A nanobody for a fimbrial protein, swap by swap

The target is a fimbrial protein from Vibrio galatheae: MCLATTNVYASSDGSITFVGALTEPTCNVSINGQGTNATIRLPSVSARSLAAPGETAGATAFSFSLTDCVGSMNTASAFFEAGSAVDLRSGRLINSGTANNVSLQLRDGSALANVIKVGSAEQVEALTYVDVSSGSADLTYVVEYYAEEMTTPGVVSSTVTYSIQYK

The starting nanobody, numbered sequentially like the target: EVQLVESGGGLVQPGGSLRLSCAASGFTFSDYSMSWVRQAPGKGLEWVSYILSSGDLTNYADSVKGRFTISRDNSKNTLYLQMNSLRAEDTASYYCARGPSPDTRGGVWGQGTLVTVSS

Predicted structure:
């Protein structure tokens, strides 16, 4: 009567369970003290300051404060993501406001000659990585108005999403 | 007409100091970031320093960090470069430029002011 249970699953002395976890390095992020989502306000500038293609004005710094960093990585940078407000040809942010022929341009605040090509994977190699091994760091960037052509007065507004890249 | 006019250059001994000025006219100075660039004899342009339109953020080339200080007075439309602990390798023509970097082609530049550091 008890013969049916031993043929298939017998012959082991016990079992071993392995329990562990994989984790990713991460920091808490706050931008200009506003948490993970921030509004960066540029100064009002005269459209006459943006009268010819390639002119820039109103450059404004903003900072990512990275805190409570955990994991084995030593350096970090922001990565500014592609999206509907990004012109992938130029790497600039598209204006959704009423001003014409103006976009927003980002620069690396640690190396201001370095224009950030938003949405491009080139950022992984081109942006400055800051040491986070002490558990905190600041990443500094600059946003500015950029004249695509002679600009007209109006509202300038745009958005970008970001991630933090660790090395 | 848009103008930038540098002044304050001259001959100075190593370890000395100079203060360069850049007078701006013909545009809204407070709308623009400003930079200093220099060109040593026989060399290309070297970016020296940058200041945001508000003055809140400054940045310096490694070769001058700790010795040079950029500042601006938006009420006087004037950009400054305080140069301390001057060295022979600081000998160059110094230009102020509208914009954050030397790659601002077609931009507004001054005529330059010569700084010679020599014993």
């Amino acid at each position: 009567m008890c013969l049916a249970t031993t043929n298939v699953y017998a012959s082991s002395d016990g079992s071993i369970t392995f329990v562990g976890a994989l984790t990713e390095p991460t920091c808490n992020v706050s931008i200009n003290g506003q948490g993970t989502n921030a509004t960066i306000r540029l100064p009002s500038v005269s459209a006459r300051s943006l009268a010819a293609p390639g002119e820039t004005a109103g450059a404004t710094a903003f900072s990512f404060s990275l805190t409570d960093c955990v994991g084995s990585m030593n350096t970090a940078s922001a990565f500014f993501e592609a999206g509907s407000a990004v012109d992938l040809r130029s790497g600039r942010l598209i204006n959704s406001g009423t001003a014409n022929n103006v976009s927003l341009q980002l620069r690396d605040g640690s190396a201001l000659a370095n224009v950030i090509k938003v949405g491009s994977a080139e950022q992984v190699e081109a942006l400055t990585y800051v040491d986070v091994s002490s558990g905190s760091a600041d990443l500094t960037y600059v946003v500015e108005y950029y004249a695509e052509e002679m600009t007209t007065p109006g509202v300038v507004s745009s958005t970008v999403t970001y991630s933090i890249q660790y090395k | 007409e848009v103008q930038l006019v540098e002044s304050g250059g001259g001959l100075v001994q190593p370890g000395g100091s100079l203060r360069l000025s850049c007078a701006a006219s013909g545009f809204t100075f407070s709308d623009y970031s400003m930079s200093w660039v220099r060109q040593a004899p026989g060399k290309g342009l070297e970016w020296v320093s940058y200041i945001l339109s508000s003055g809140d953020l400054t940045n310096y080339a490694d070769s001058v960090k700790g010795r040079f200080t950029i500042s601006r007075d938006n009420s006087k439309n004037t950009l400054y470069l305080q140069m301390n602990s001057l060295r022979a390798e600081d000998t160059a023509s110094y230009y102020c430029a509208r914009g954050p970097s030397p790659d601002t082609r077609g931009g507004v530049w001054g005529q330059g002011t010569l700084v010679t550091v020599s014993s």

Every structure and binding outcome here comes from prediction rather than measurement.

We begin with two binder swaps, D31→E and L52→F, and following them the complex shows impaired predicted binding. Our comparison is always the best design so far, the reference, which for now is the starting nanobody. There, D31 in CDR1 touches target V45 and hydrogen-bonds with S46, S49 and G58, while L52 in CDR2 rests on target A59, T60, A61 and V142. Both swaps add size, and the new design finds no reliable placement, so we cannot yet say which matters.

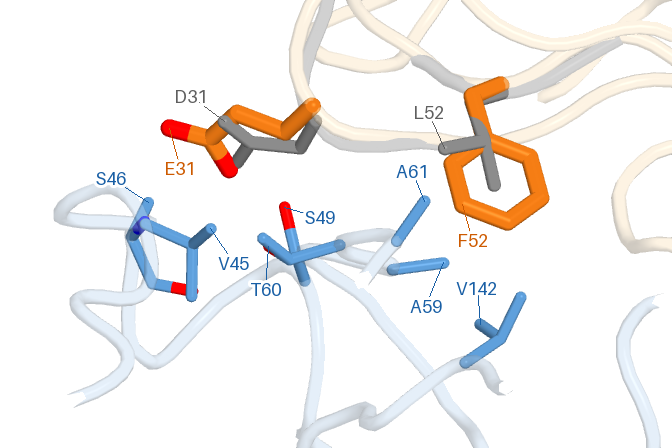
D31→E and L52→F on the earlier pose, with old side chains gray, new ones orange, and target residues including S49, A59 and V142 blue. In every panel, a dashed line is a polar contact in that particular model; some don't hold up in repeat predictions, and the text doesn't count them.

The pair Y32→F and L52→A in the binder weakens predicted binding. Y32 lies against the target's helical S49 and hydrogen-bonds to its backbone. Phenylalanine lacks the hydroxyl, and alanine gives up most of leucine's nonpolar surface. Either loss could explain why the docking becomes uncertain.

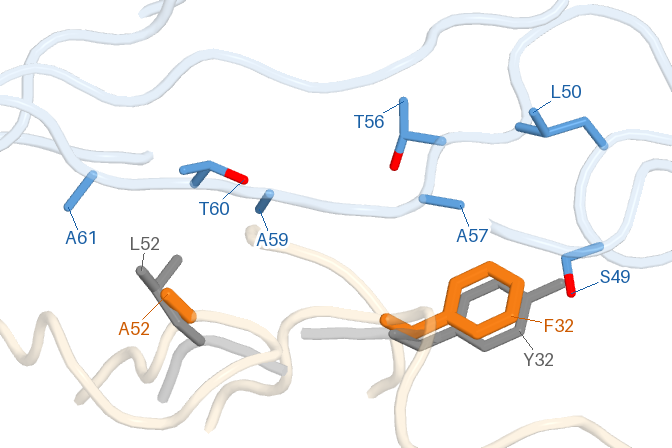
Y32→F and L52→A, with target S49, T56, A59 and A61.

L52→V, placed alone in the reference, shifts predicted binding unfavorably, and no dependable pose emerges. Valine is still hydrophobic, but it is shorter and branches closer to the backbone. I infer that the target patch from A59 to V142 needs leucine's shape as well as its greasiness.

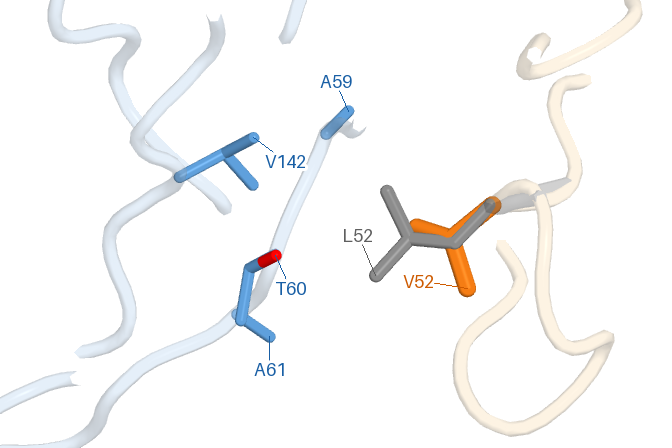
L52→V on the earlier pose, with target A59, T60, A61 and V142.

Once D31→T and Y50→W are made, the modelled interaction is undermined. Threonine removes the carboxylate beside target S46 and S49, and tryptophan puts a larger ring where CDR2's Y50 meets target L112. With no trustworthy pose, we cannot separate these effects.

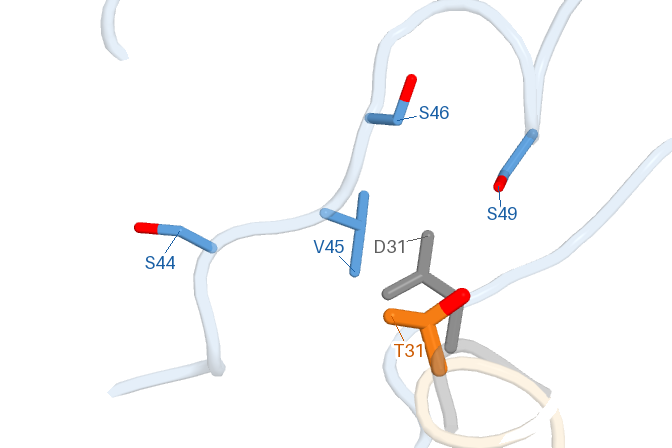
D31→T on the earlier pose, with target S44, V45, S46 and S49.

Predicted binding after D31→E alone is about the same. Glutamate keeps the hydrogen bonds to target S46, S49 and G58 and still touches V45. It loses the packing against S49, while binder L57 picks up target G109. This site seems to accept either acid, which points to L52→F as the likelier trouble in our first design. The reference stays as it is.

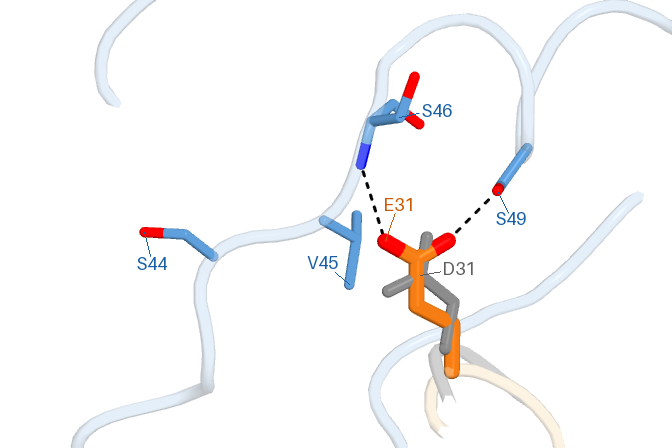
D31→E, with target S44, V45, S46 and S49.

Following L52→D, the complex shows poorer predicted binding, with no settled pose. Aspartate is near leucine in size, but it brings a charge to a largely nonpolar patch. Burying it there would probably cost its bonds to water with little in return.

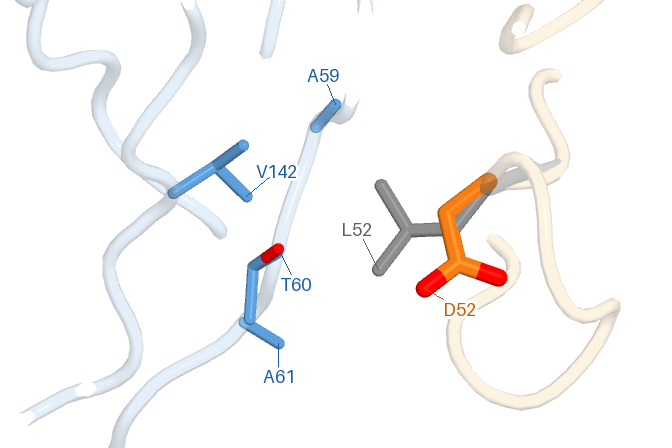
L52→D on the earlier pose, with target A59, T60, A61 and V142.

A CDR3 swap, P100→F, greatly strengthens predicted binding. Proline touches only target R107. Phenylalanine keeps that contact and reaches A59 and L112 too, and binder Y50 gains target A113. An aromatic ring can lie against both arginine and aliphatic side chains, so it plausibly fills space that proline leaves open. This design becomes the reference.

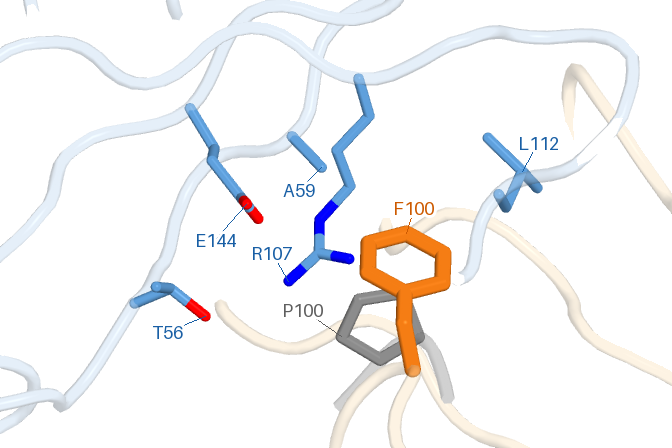
P100→F, with target A59, R107, L112 and E144.

Y32→V and L52→F, placed in that reference, shift predicted binding very unfavorably. Binder residue 32 loses its hydrogen bond and packing at target S49 and touches A57 instead. F52 keeps A59, T60 and A61 but misses V142 and L112, both of which leucine reaches in the reference. The whole binder moves, and its Y50, S53 and L57 each lose a contact. Notice that the larger side chain at 52 touches less of the target, although either swap could drive the movement.

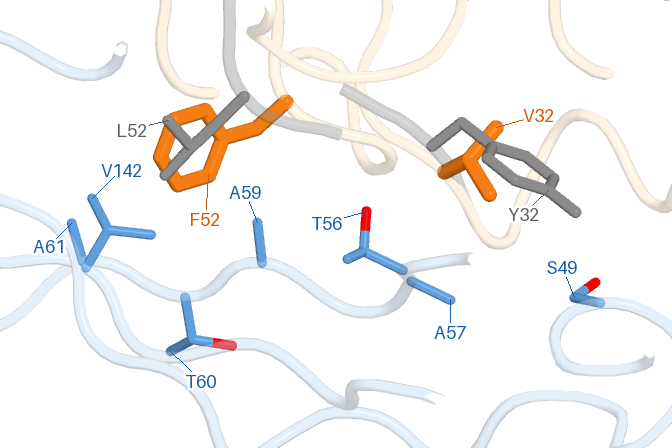
Y32→V and L52→F, with target S49, A57, A59 and V142.

Once S53→D is made in CDR2, the predicted interaction is weakened. Serine hydrogen-bonds to the backbone of target A59. Aspartate keeps a bond there and adds both a bond and packing with G58, so the contacts alone do not explain the loss. Perhaps holding a charge against this loop costs more than the new bond repays.

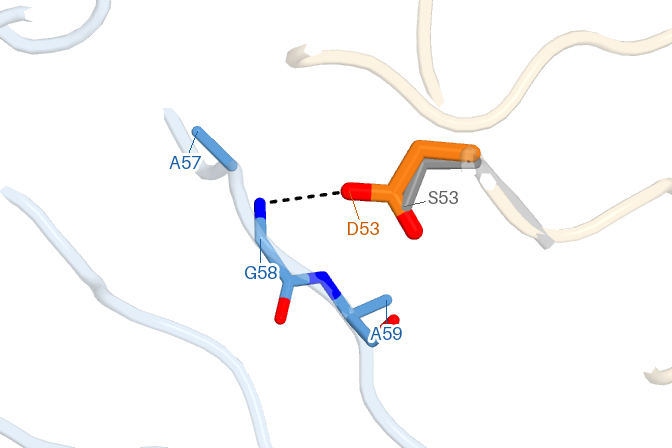
S53→D, with target A57, G58 and A59.

Predicted binding after L57→Y and R98→V is much weaker, and the binder has no convincing placement. In the reference, CDR2's L57 packs against target A61, L112 and T140, where tyrosine may be too bulky. CDR3's R98 forms a salt bridge with target E55 in the starting design but now only grazes it. That makes position 57 a natural suspect, though the arginine could also be supporting its own loop.

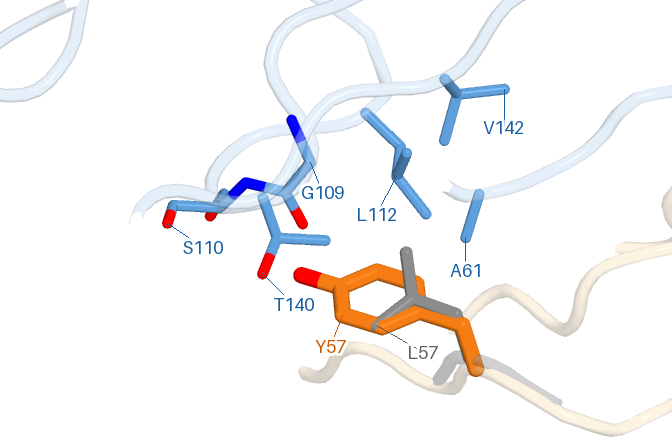
L57→Y on the earlier pose, with target A61, L112 and T140.

Following Y32→H and T104→S, the complex shows improved predicted binding. Histidine still lies against target S49, but its hydrogen bond goes to the backbone of T56 instead of that of S49. A compact polar ring may suit this spot. Residue 104 in CDR3 has no lasting target contact before or after, and binder F100 loses its contact with target A59. The histidine offers the more visible explanation, but neither swap is tested alone. Both go into the new reference.

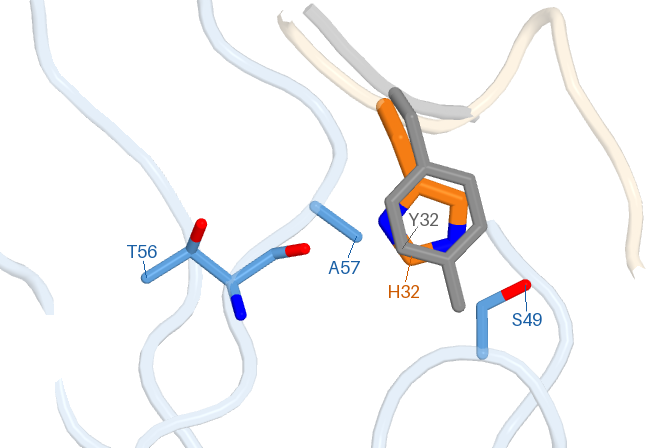
Y32→H, with target S49, T56 and A57.

The CDR2 swap L52→G sharply weakens predicted binding. Glycine removes the entire side chain that spans target A59, T60, A61, L112 and V142, and it may loosen the loop as well. No reliable pose remains, even with the gains made elsewhere.

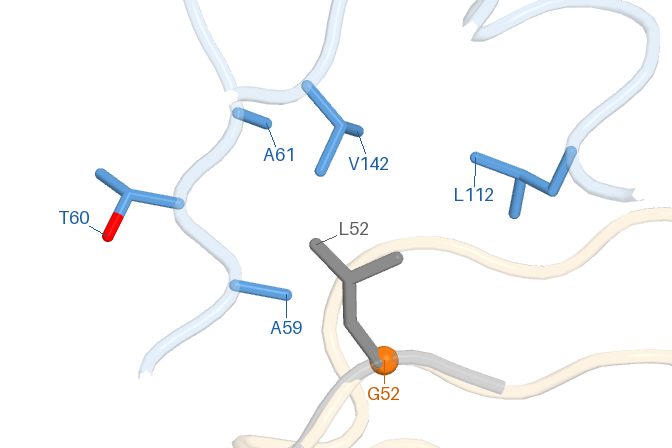
L52→G on the earlier pose, with target A59, T60, A61, L112 and V142.

D31→K and F100→L, placed in the reference, shift predicted binding strongly for the worse and leave the docking unresolved. Lysine reverses the charge at a site where both acids hydrogen-bond to target S49. Leucine removes the ring at 100, which in this reference sits against target A113. Either change could be costly.

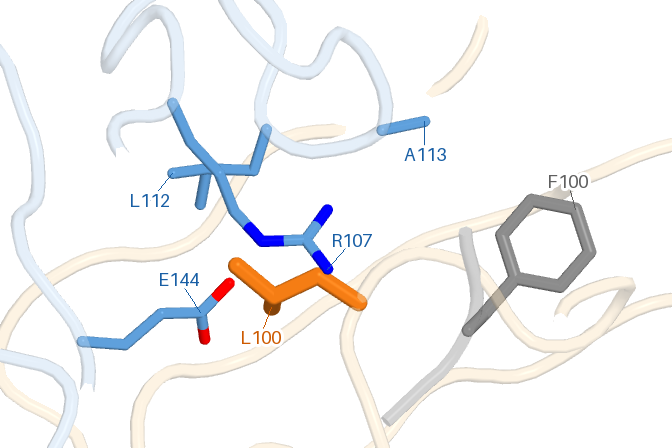
F100→L on the earlier pose, with target R107, L112, A113 and E144.

Once L52→G and N59→D are made, the modelled interaction is severely undermined, again without a credible pose. The binder's N59, in CDR2, packs on target L112 and hydrogen-bonds to the backbone of G109 and L112. Aspartate cannot donate hydrogen bonds as the amide can. But the glycine is already very damaging by itself, so we learn little about position 59.

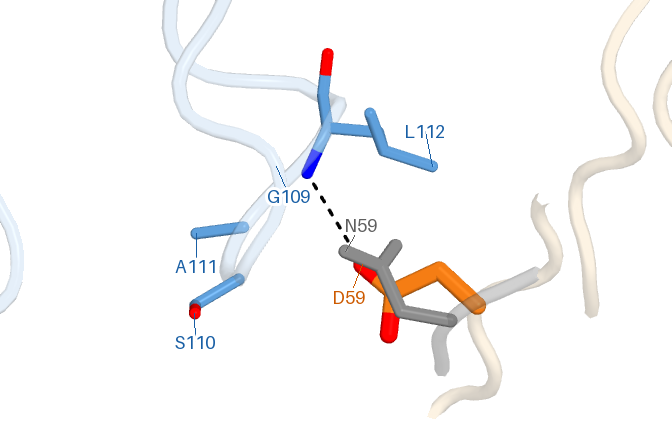
N59→D, with target G109, S110, A111 and L112.

Predicted binding after S101→A is stronger. Neither serine nor alanine at this CDR3 position makes steady contact with the target, so the contacts offer no explanation. An effect on the loop that presents neighboring F100 is possible, but that is a guess. We carry this design forward as the reference.

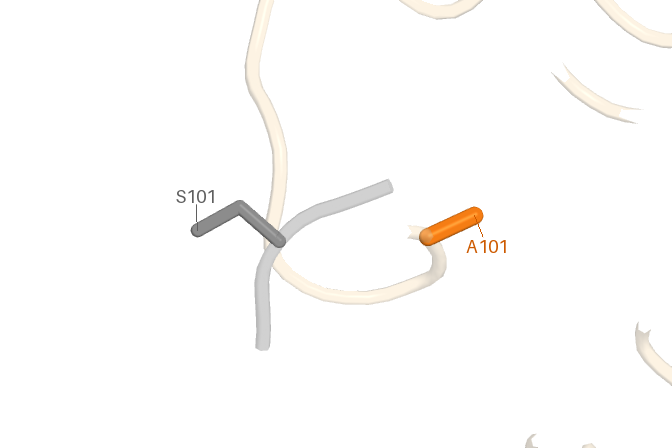
S101→A, with the old binder laid onto the new pose and no target residue close enough to draw.

Following L52→A and F100→D, the complex shows greatly impaired predicted binding. Alanine cuts back the side chain on the target's A59 to V142 patch, and aspartate replaces the ring now packed against target R107 and L112. You might expect an acid to pair with that arginine, but no dependable pose forms. Two nonpolar contacts are disturbed together, so we cannot divide the blame.

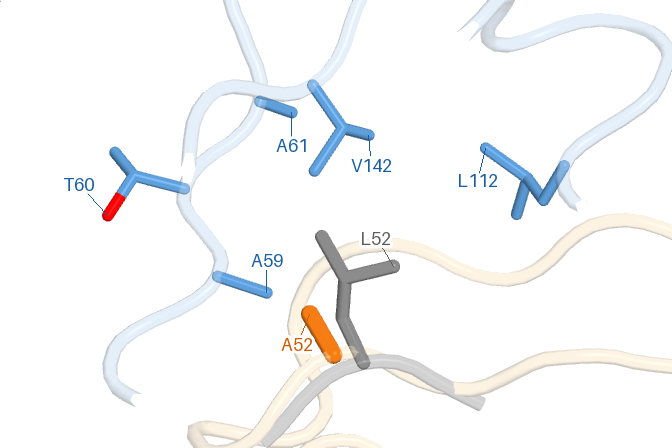
L52→A, with target A59, T60, A61, L112 and V142.

The best design overall carries Y32→H, P100→F, S101→A and T104→S. Its predicted binding is far better than the start's, and its interface is modelled with confidence.

Its sequence is: EVQLVESGGGLVQPGGSLRLSCAASGFTFSDHSMSWVRQAPGKGLEWVSYILSSGDLTNYADSVKGRFTISRDNSKNTLYLQMNSLRAEDTASYYCARGFAPDSRGGVWGQGTLVTVSS

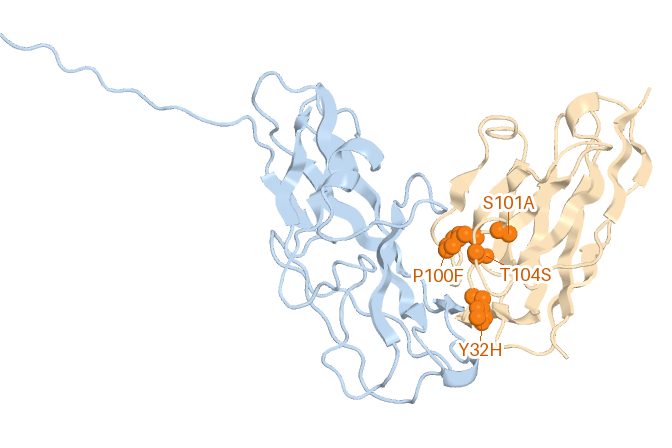
The final complex, with the target pale blue, the binder pale orange and the changed side chains as orange spheres.

So what does this target want? The predictions favor well-fitted nonpolar contacts bordered by hydrogen bonds. The clearest case is leucine at binder position 52, across target A59, T60, A61, L112 and V142. Every design that makes it smaller, larger or charged fares worse. They also favor phenylalanine at 100, against target R107 and L112. Binder Y50, L57 and N59 gather around that same L112, with N59 bonding to the loop's backbone. These three are sensible to keep, though each is changed only alongside another swap.

In CDR1, the predictions accept either acid at 31, by target S46 and S49, and favor a hydrogen-bonding ring at 32. In the final model that is histidine, bonded to target S49 and the T56 backbone and introduced together with serine at 104. They prefer alanine to serine at 101, away from the target, and serine to aspartate at 53. Above all, they argue against reshaping L52 or putting an acid at 52 or 53, even when it seems to offer another hydrogen bond.